# A nanobody against a DUF167 domain

The surface covered by this binder consisted of a helix, the short loop after it and a neighboring strand, all on a DUF167 domain-containing protein from the Patescibacteria group. Every structure and outcome here came from computational prediction, and none was measured at the bench.

Target sequence: MDVRVHVKAGARREIFRKVREDLFEISVREEAERNEANARVIELLAAYAGVPQKSVRIITGARSPKKRLRIVQ

Starting nanobody: EVQLVESGGGLVQAGESLRLSCAASGSISSNDSWGWYRQPPGKQREGVAAILSKDVLWYAESVKGRFAISKANAKNTVYLQMNSLRPEDTAVYYCKVVKGDDLYWGQGTQVTVSS

Modelled complex:
Amino acid sequence: MDVRVHVKAGARREIFRKVREDLFEISVREEAERNEANARVIELLAAYAGVPQKSVRIITGARSPKKRLRIVQ
Amino acid sequence: EVQLVESGGGLVQAGESLRLSCAASGSISSNDSWGWYRQPPGKQREGVAAILSKDVLWYAESVKGRFAISKANAKNTVYLQMNSLRPEDTAVYYCKVVKGDDLYWGQGTQVTVSS
């Protein structure tokens, strides 16, 4: 399943919001640089989907706030 | 290895409350995620509520304001408080833990809400 995620990096608080079945808004404390924000987004989305982190991958937008990820369930 | 045992299901009338428990055997850290899922009769299993991280909870829209997920770390147990139950909440409820790359499921507990 592919989902789109709009990411706010460097936020004061973490937010996880399901906007619709294939769209999420996620805020993370990690900065956008150095892939730390991406890793946290993957952690949160995997926890939401109830799958191992290795089952969640960024397909497009690794360097963009608007990302597409694949969840293998 | 982790084993999960759900309890607290049963038959109740609409508007009543139930509290489900999921006790884990084995080591569960604060970095592991907990979730409650349910399978209504004749339907696919769906997510109900989850602890995504220690500060981040998620709820399905259909249960927001009625259900509350919580965790007792000292007891290695997660709870689902279900208030204002409706007939459409009838399902087998499952606990899931994600620990690294491993998934653990409980065997499920039946919740039946009569009108």

Residues were numbered sequentially along each chain, not by an antibody scheme. Each round mutated the best design so far and was compared with it.

## The nanobody's three CDR loops

Round 1 combined S to L at position 33 (CDR1), S to A at position 53 (CDR2) and L to R at position 103 (CDR3), and scored below the starting design. Neither nanobody could be placed reliably on the target, so contacts offered no explanation.

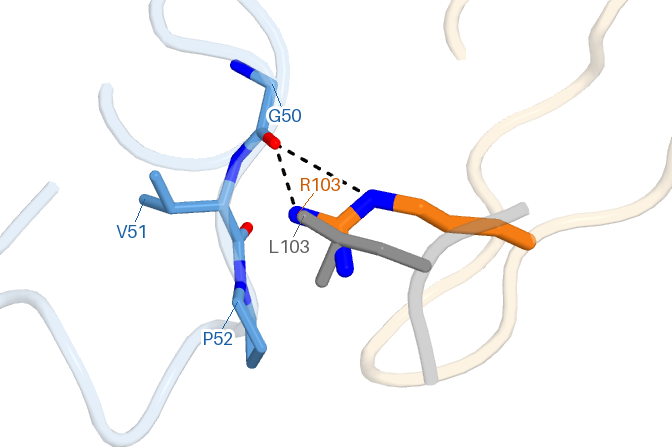
L to R at position 103 near target G50, V51 and P52, with the old side chain gray, the new one orange and target residues blue. Only one of the repeated predictions is pictured each time, with dashes for its possible hydrogen bonds; the text follows the consensus of the predictions, so the two can differ.

Round 2 brought L to R at position 52, K to R at position 96 and D to H at position 101, which together were computed to be unfavorable. The set shifted the charge toward positive, but placement stayed uncertain and no single mutation could be blamed.

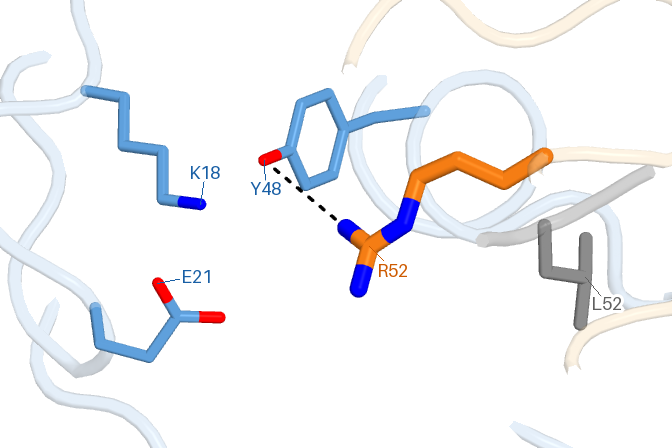
L to R at position 52 near target K18, E21 and Y48, with the old binder overlaid on the new pose.

In round 3, L to Y at position 52 also scored below the start. The larger, aromatic side chain left the binding mode unresolved.

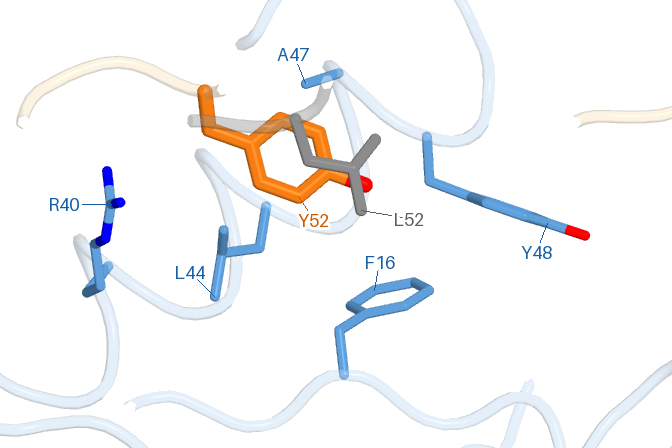
L to Y at position 52 among target F16, R40, L44, A47 and Y48.

Round 4 made K to Q at position 96, in CDR3, and was computed to be favorable. The nanobody now had a credible pose, with its Q96 just grazing target G50. So light a contact explained little, though a neutral amide may have suited this uncharged loop better than lysine did. This became the best design so far.

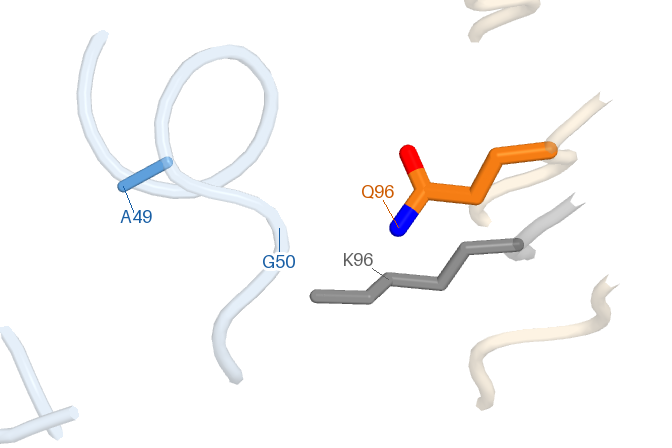
K to Q at position 96 beside target A49 and G50.

## CDR2 against the helix and strand

L to G at position 52, in round 5, scored far below the best design so far. The leucine had rested against target F16, L44, A47 and Y48, a hydrophobic patch spanning strand and helix. With glycine the pose became unreliable, probably because nothing was left to cover that patch.

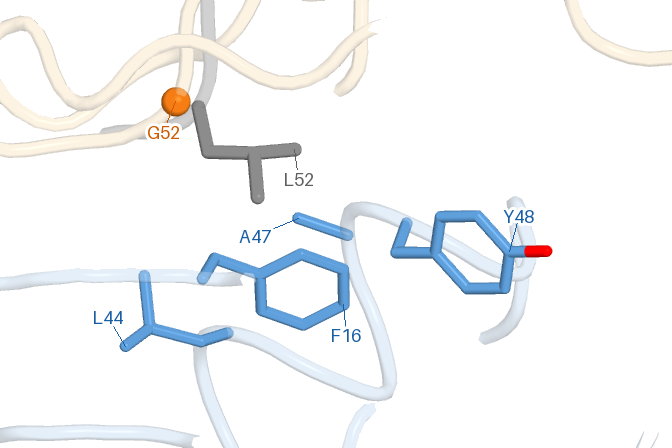
L to G at position 52, overlaid on the earlier pose, with target F16, L44, A47 and Y48.

Round 6 joined L to W at position 52, S to W at position 53 and K to Y at position 54, and was computed to be strongly unfavorable. Binder S53 had hydrogen-bonded to target R40 through both backbone and side chain, while binder K54 lay against that arginine despite their like charges. No dependable pose remained, perhaps because three aromatic rings crowded the site.

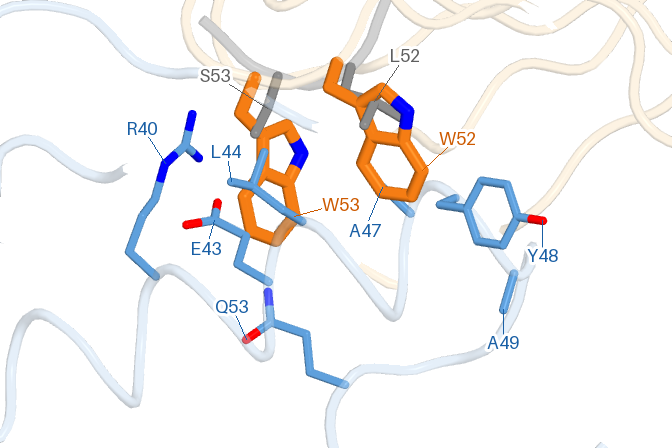
L to W at position 52 and S to W at position 53, overlaid on the earlier pose, near target R40, E43, L44, A47 and Y48.

Round 7, L to F at position 57, scored about level with the best design so far and was not kept. Both side chains only brushed target F16. Elsewhere, gains and losses seemed to cancel: binder S53, for example, found target E14 but lost its backbone hydrogen bond to R40.

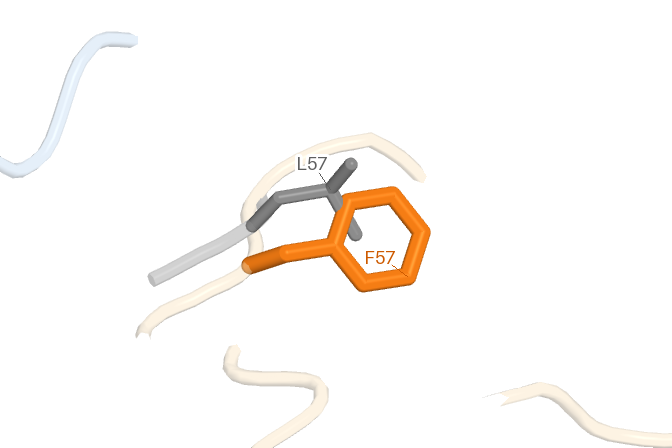
L to F at position 57, with no target residue close enough to be drawn.

In round 8, L to M at position 52 was computed to be roughly neutral. Methionine covered the same target F16, L44, A47 and Y48, suggesting that a mid-sized aliphatic chain was what mattered. New hydrogen bonds elsewhere, alongside a lost contact between binder V56 and target F16, brought no net benefit, and leucine stayed.

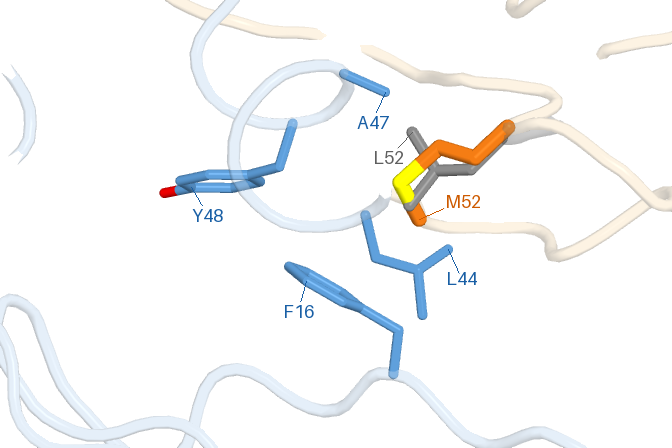
L to M at position 52 against target F16, L44, A47 and Y48.

Round 9 introduced N to S at position 31, S to G at position 33 and W to F at position 58, and scored above the best design so far. Position 31 still had no steady partner, and position 33 still skimmed target A47. The smaller ring at 58 stayed on target Y48 but traded F16 for K18.

Elsewhere, binder Y37 and Q96 gained hydrogen bonds to the backbone of target G50, and binder S53 gained one to E14. Binder Y37 lost its bond to target Y48, S53 its backbone bond to R40, and L52 its contact with L44. Smaller side chains may have let the nanobody reseat, but none was tested alone. All three mutations were carried forward.

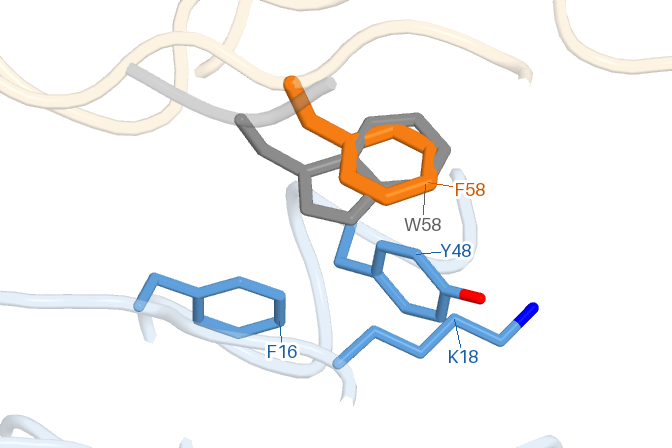
W to F at position 58 beside target F16, K18 and Y48.

## The polar rim and the loop under CDR3

Round 10 made S to G at position 53, D to K at position 55 and D to E at position 101, a set computed to be strongly unfavorable. Binder S53 had hydrogen-bonded to target E14, and D55 had formed a salt bridge with target R29. Binder D101 had leaned on target K54 and hydrogen-bonded to the backbone of Q53 and K54. With all three disturbed, the pose could no longer be trusted.

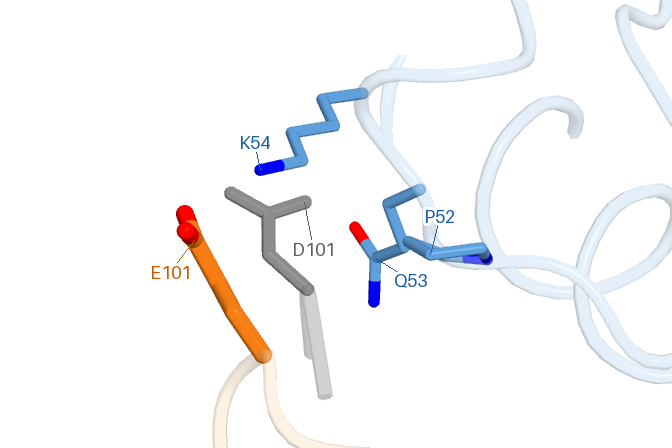
D to E at position 101 near target P52, Q53 and K54.

In round 11, S to N at position 53, F to R at position 58 and D to N at position 101 scored far below the best design so far, again without a reliable placement. Binder F58 had lain against target K18 and Y48, so arginine may have brought like charges together. Asparagine at 101 removed a negative charge from the start of a short target helix, where exposed backbone NH groups tend to favor one. These effects could not be separated from the change at 53.

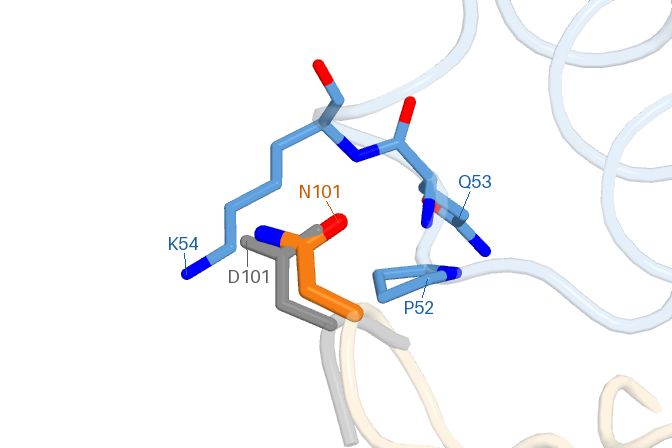
D to N at position 101, overlaid on the earlier pose, with target P52, Q53 and K54.

L to F at position 103, in round 12, was computed to be highly unfavorable. Leucine had nestled against target G50, V51 and P52, whereas phenylalanine left the pose in doubt. Both are hydrophobic, so shape was the likelier problem.

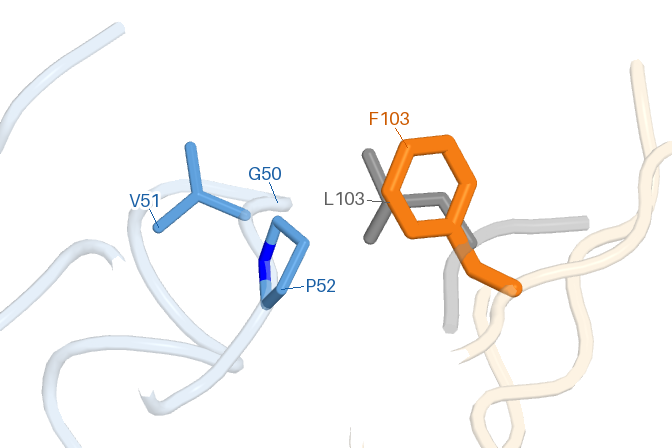
L to F at position 103 against target G50, V51 and P52.

Round 13 tested S to Q at position 53 and scored far below the best design so far. Serine had hydrogen-bonded to target E14. Glutamine can also donate hydrogen bonds, yet no clear pose emerged. Together with the earlier variants here, this suggested a preference for a side chain both short and polar, though only this round isolated the position.

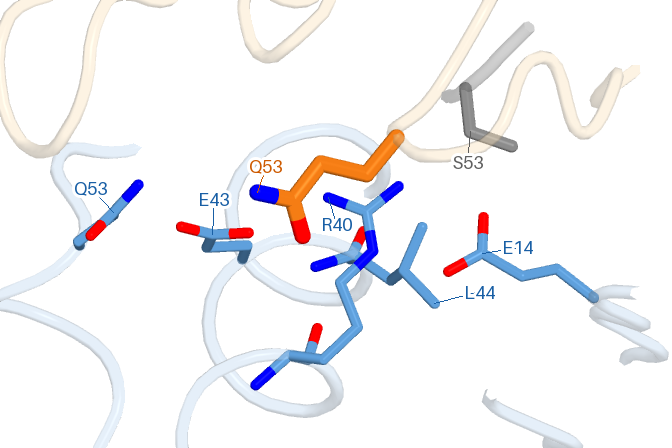
S to Q at position 53, overlaid on the earlier pose, near target E14, R40, E43 and L44.

V to M at position 98, in round 14, was computed to be strongly unfavorable. Valine had sat against target G50, and methionine gave no dependable placement. Because glycine lets a partner approach its backbone closely, a longer side chain may simply not have fitted.

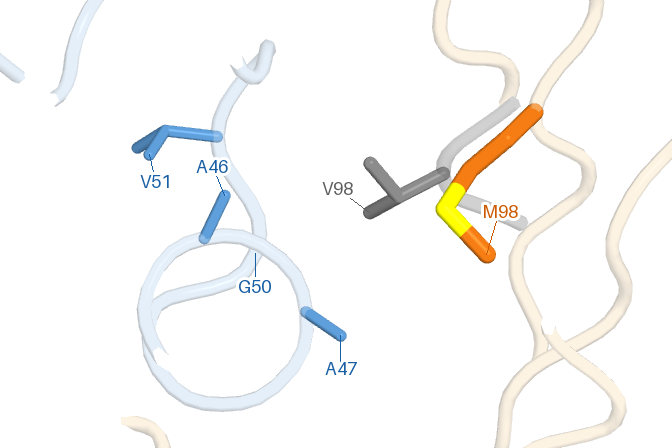
V to M at position 98 near target A46, A47, G50 and V51.

## CDR2 on the strand side

Round 15 made D to I at position 55 and scored far above the best design so far. The salt bridge with target R29 gave way to isoleucine resting against target E14. Exposed salt bridges often contribute little, and removing a negative charge near E14 may have helped.

The contacts also shifted toward the helix. Binder S30 gained a backbone hydrogen bond to target R40, S31 hydrogen-bonded to E43, and L52 met E43 while leaving F16 and Y48. Binder Y37 lost its bond to target G50. The mutation was kept.

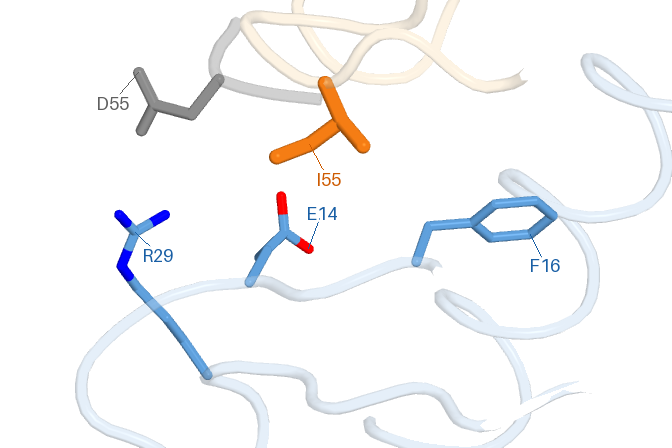
D to I at position 55 among target E14, F16 and R29.

In round 16, L to M at position 57 was computed to be unfavorable and was dropped. Leucine by now lay against target F16, A47 and Y48. Methionine kept these and added L44, so the contacts did not explain the decline.

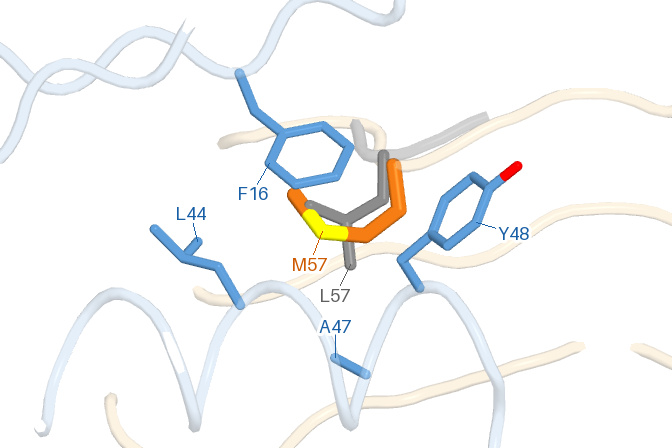
L to M at position 57 against target F16, L44, A47 and Y48.

## The interface as a whole

The best design overall came from round 15. It carried S31, G33, I55, F58 and Q96, scored far above the start and had a confidently predicted interface.

Final nanobody: EVQLVESGGGLVQAGESLRLSCAASGSISSSDGWGWYRQPPGKQREGVAAILSKIVLFYAESVKGRFAISKANAKNTVYLQMNSLRPEDTAVYYCQVVKGDDLYWGQGTQVTVSS

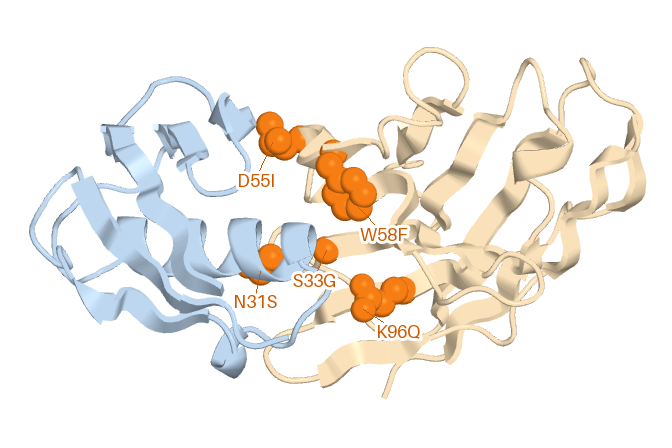
The final complex, with the target pale blue, the binder pale orange and side chains that differ from the start as orange spheres.

The predictions favored mid-sized hydrophobic side chains over the helix and strand: binder L52 on target E43, L44 and A47, L57 on F16, A47 and Y48, and F58 on Y48. Isoleucine was preferred to aspartate at binder position 55, beside target E14. At the rim, binder S30 and S31 supplied hydrogen bonds to target R40 and E43.

Over the target's loop, the predictions favored a neutral Q96 bonded to the G50 backbone, a compact V98 against G50, and L103 on V51 and P52. Binder G100 and D101 hydrogen-bonded to the backbone of target Q53 and K54, respectively, although position 101 was never varied alone.

The choices to avoid, on these predictions, were glycine or an aromatic ring at binder position 52, a longer side chain at 53, methionine at 57 or 98, lysine at 96 and phenylalanine at 103.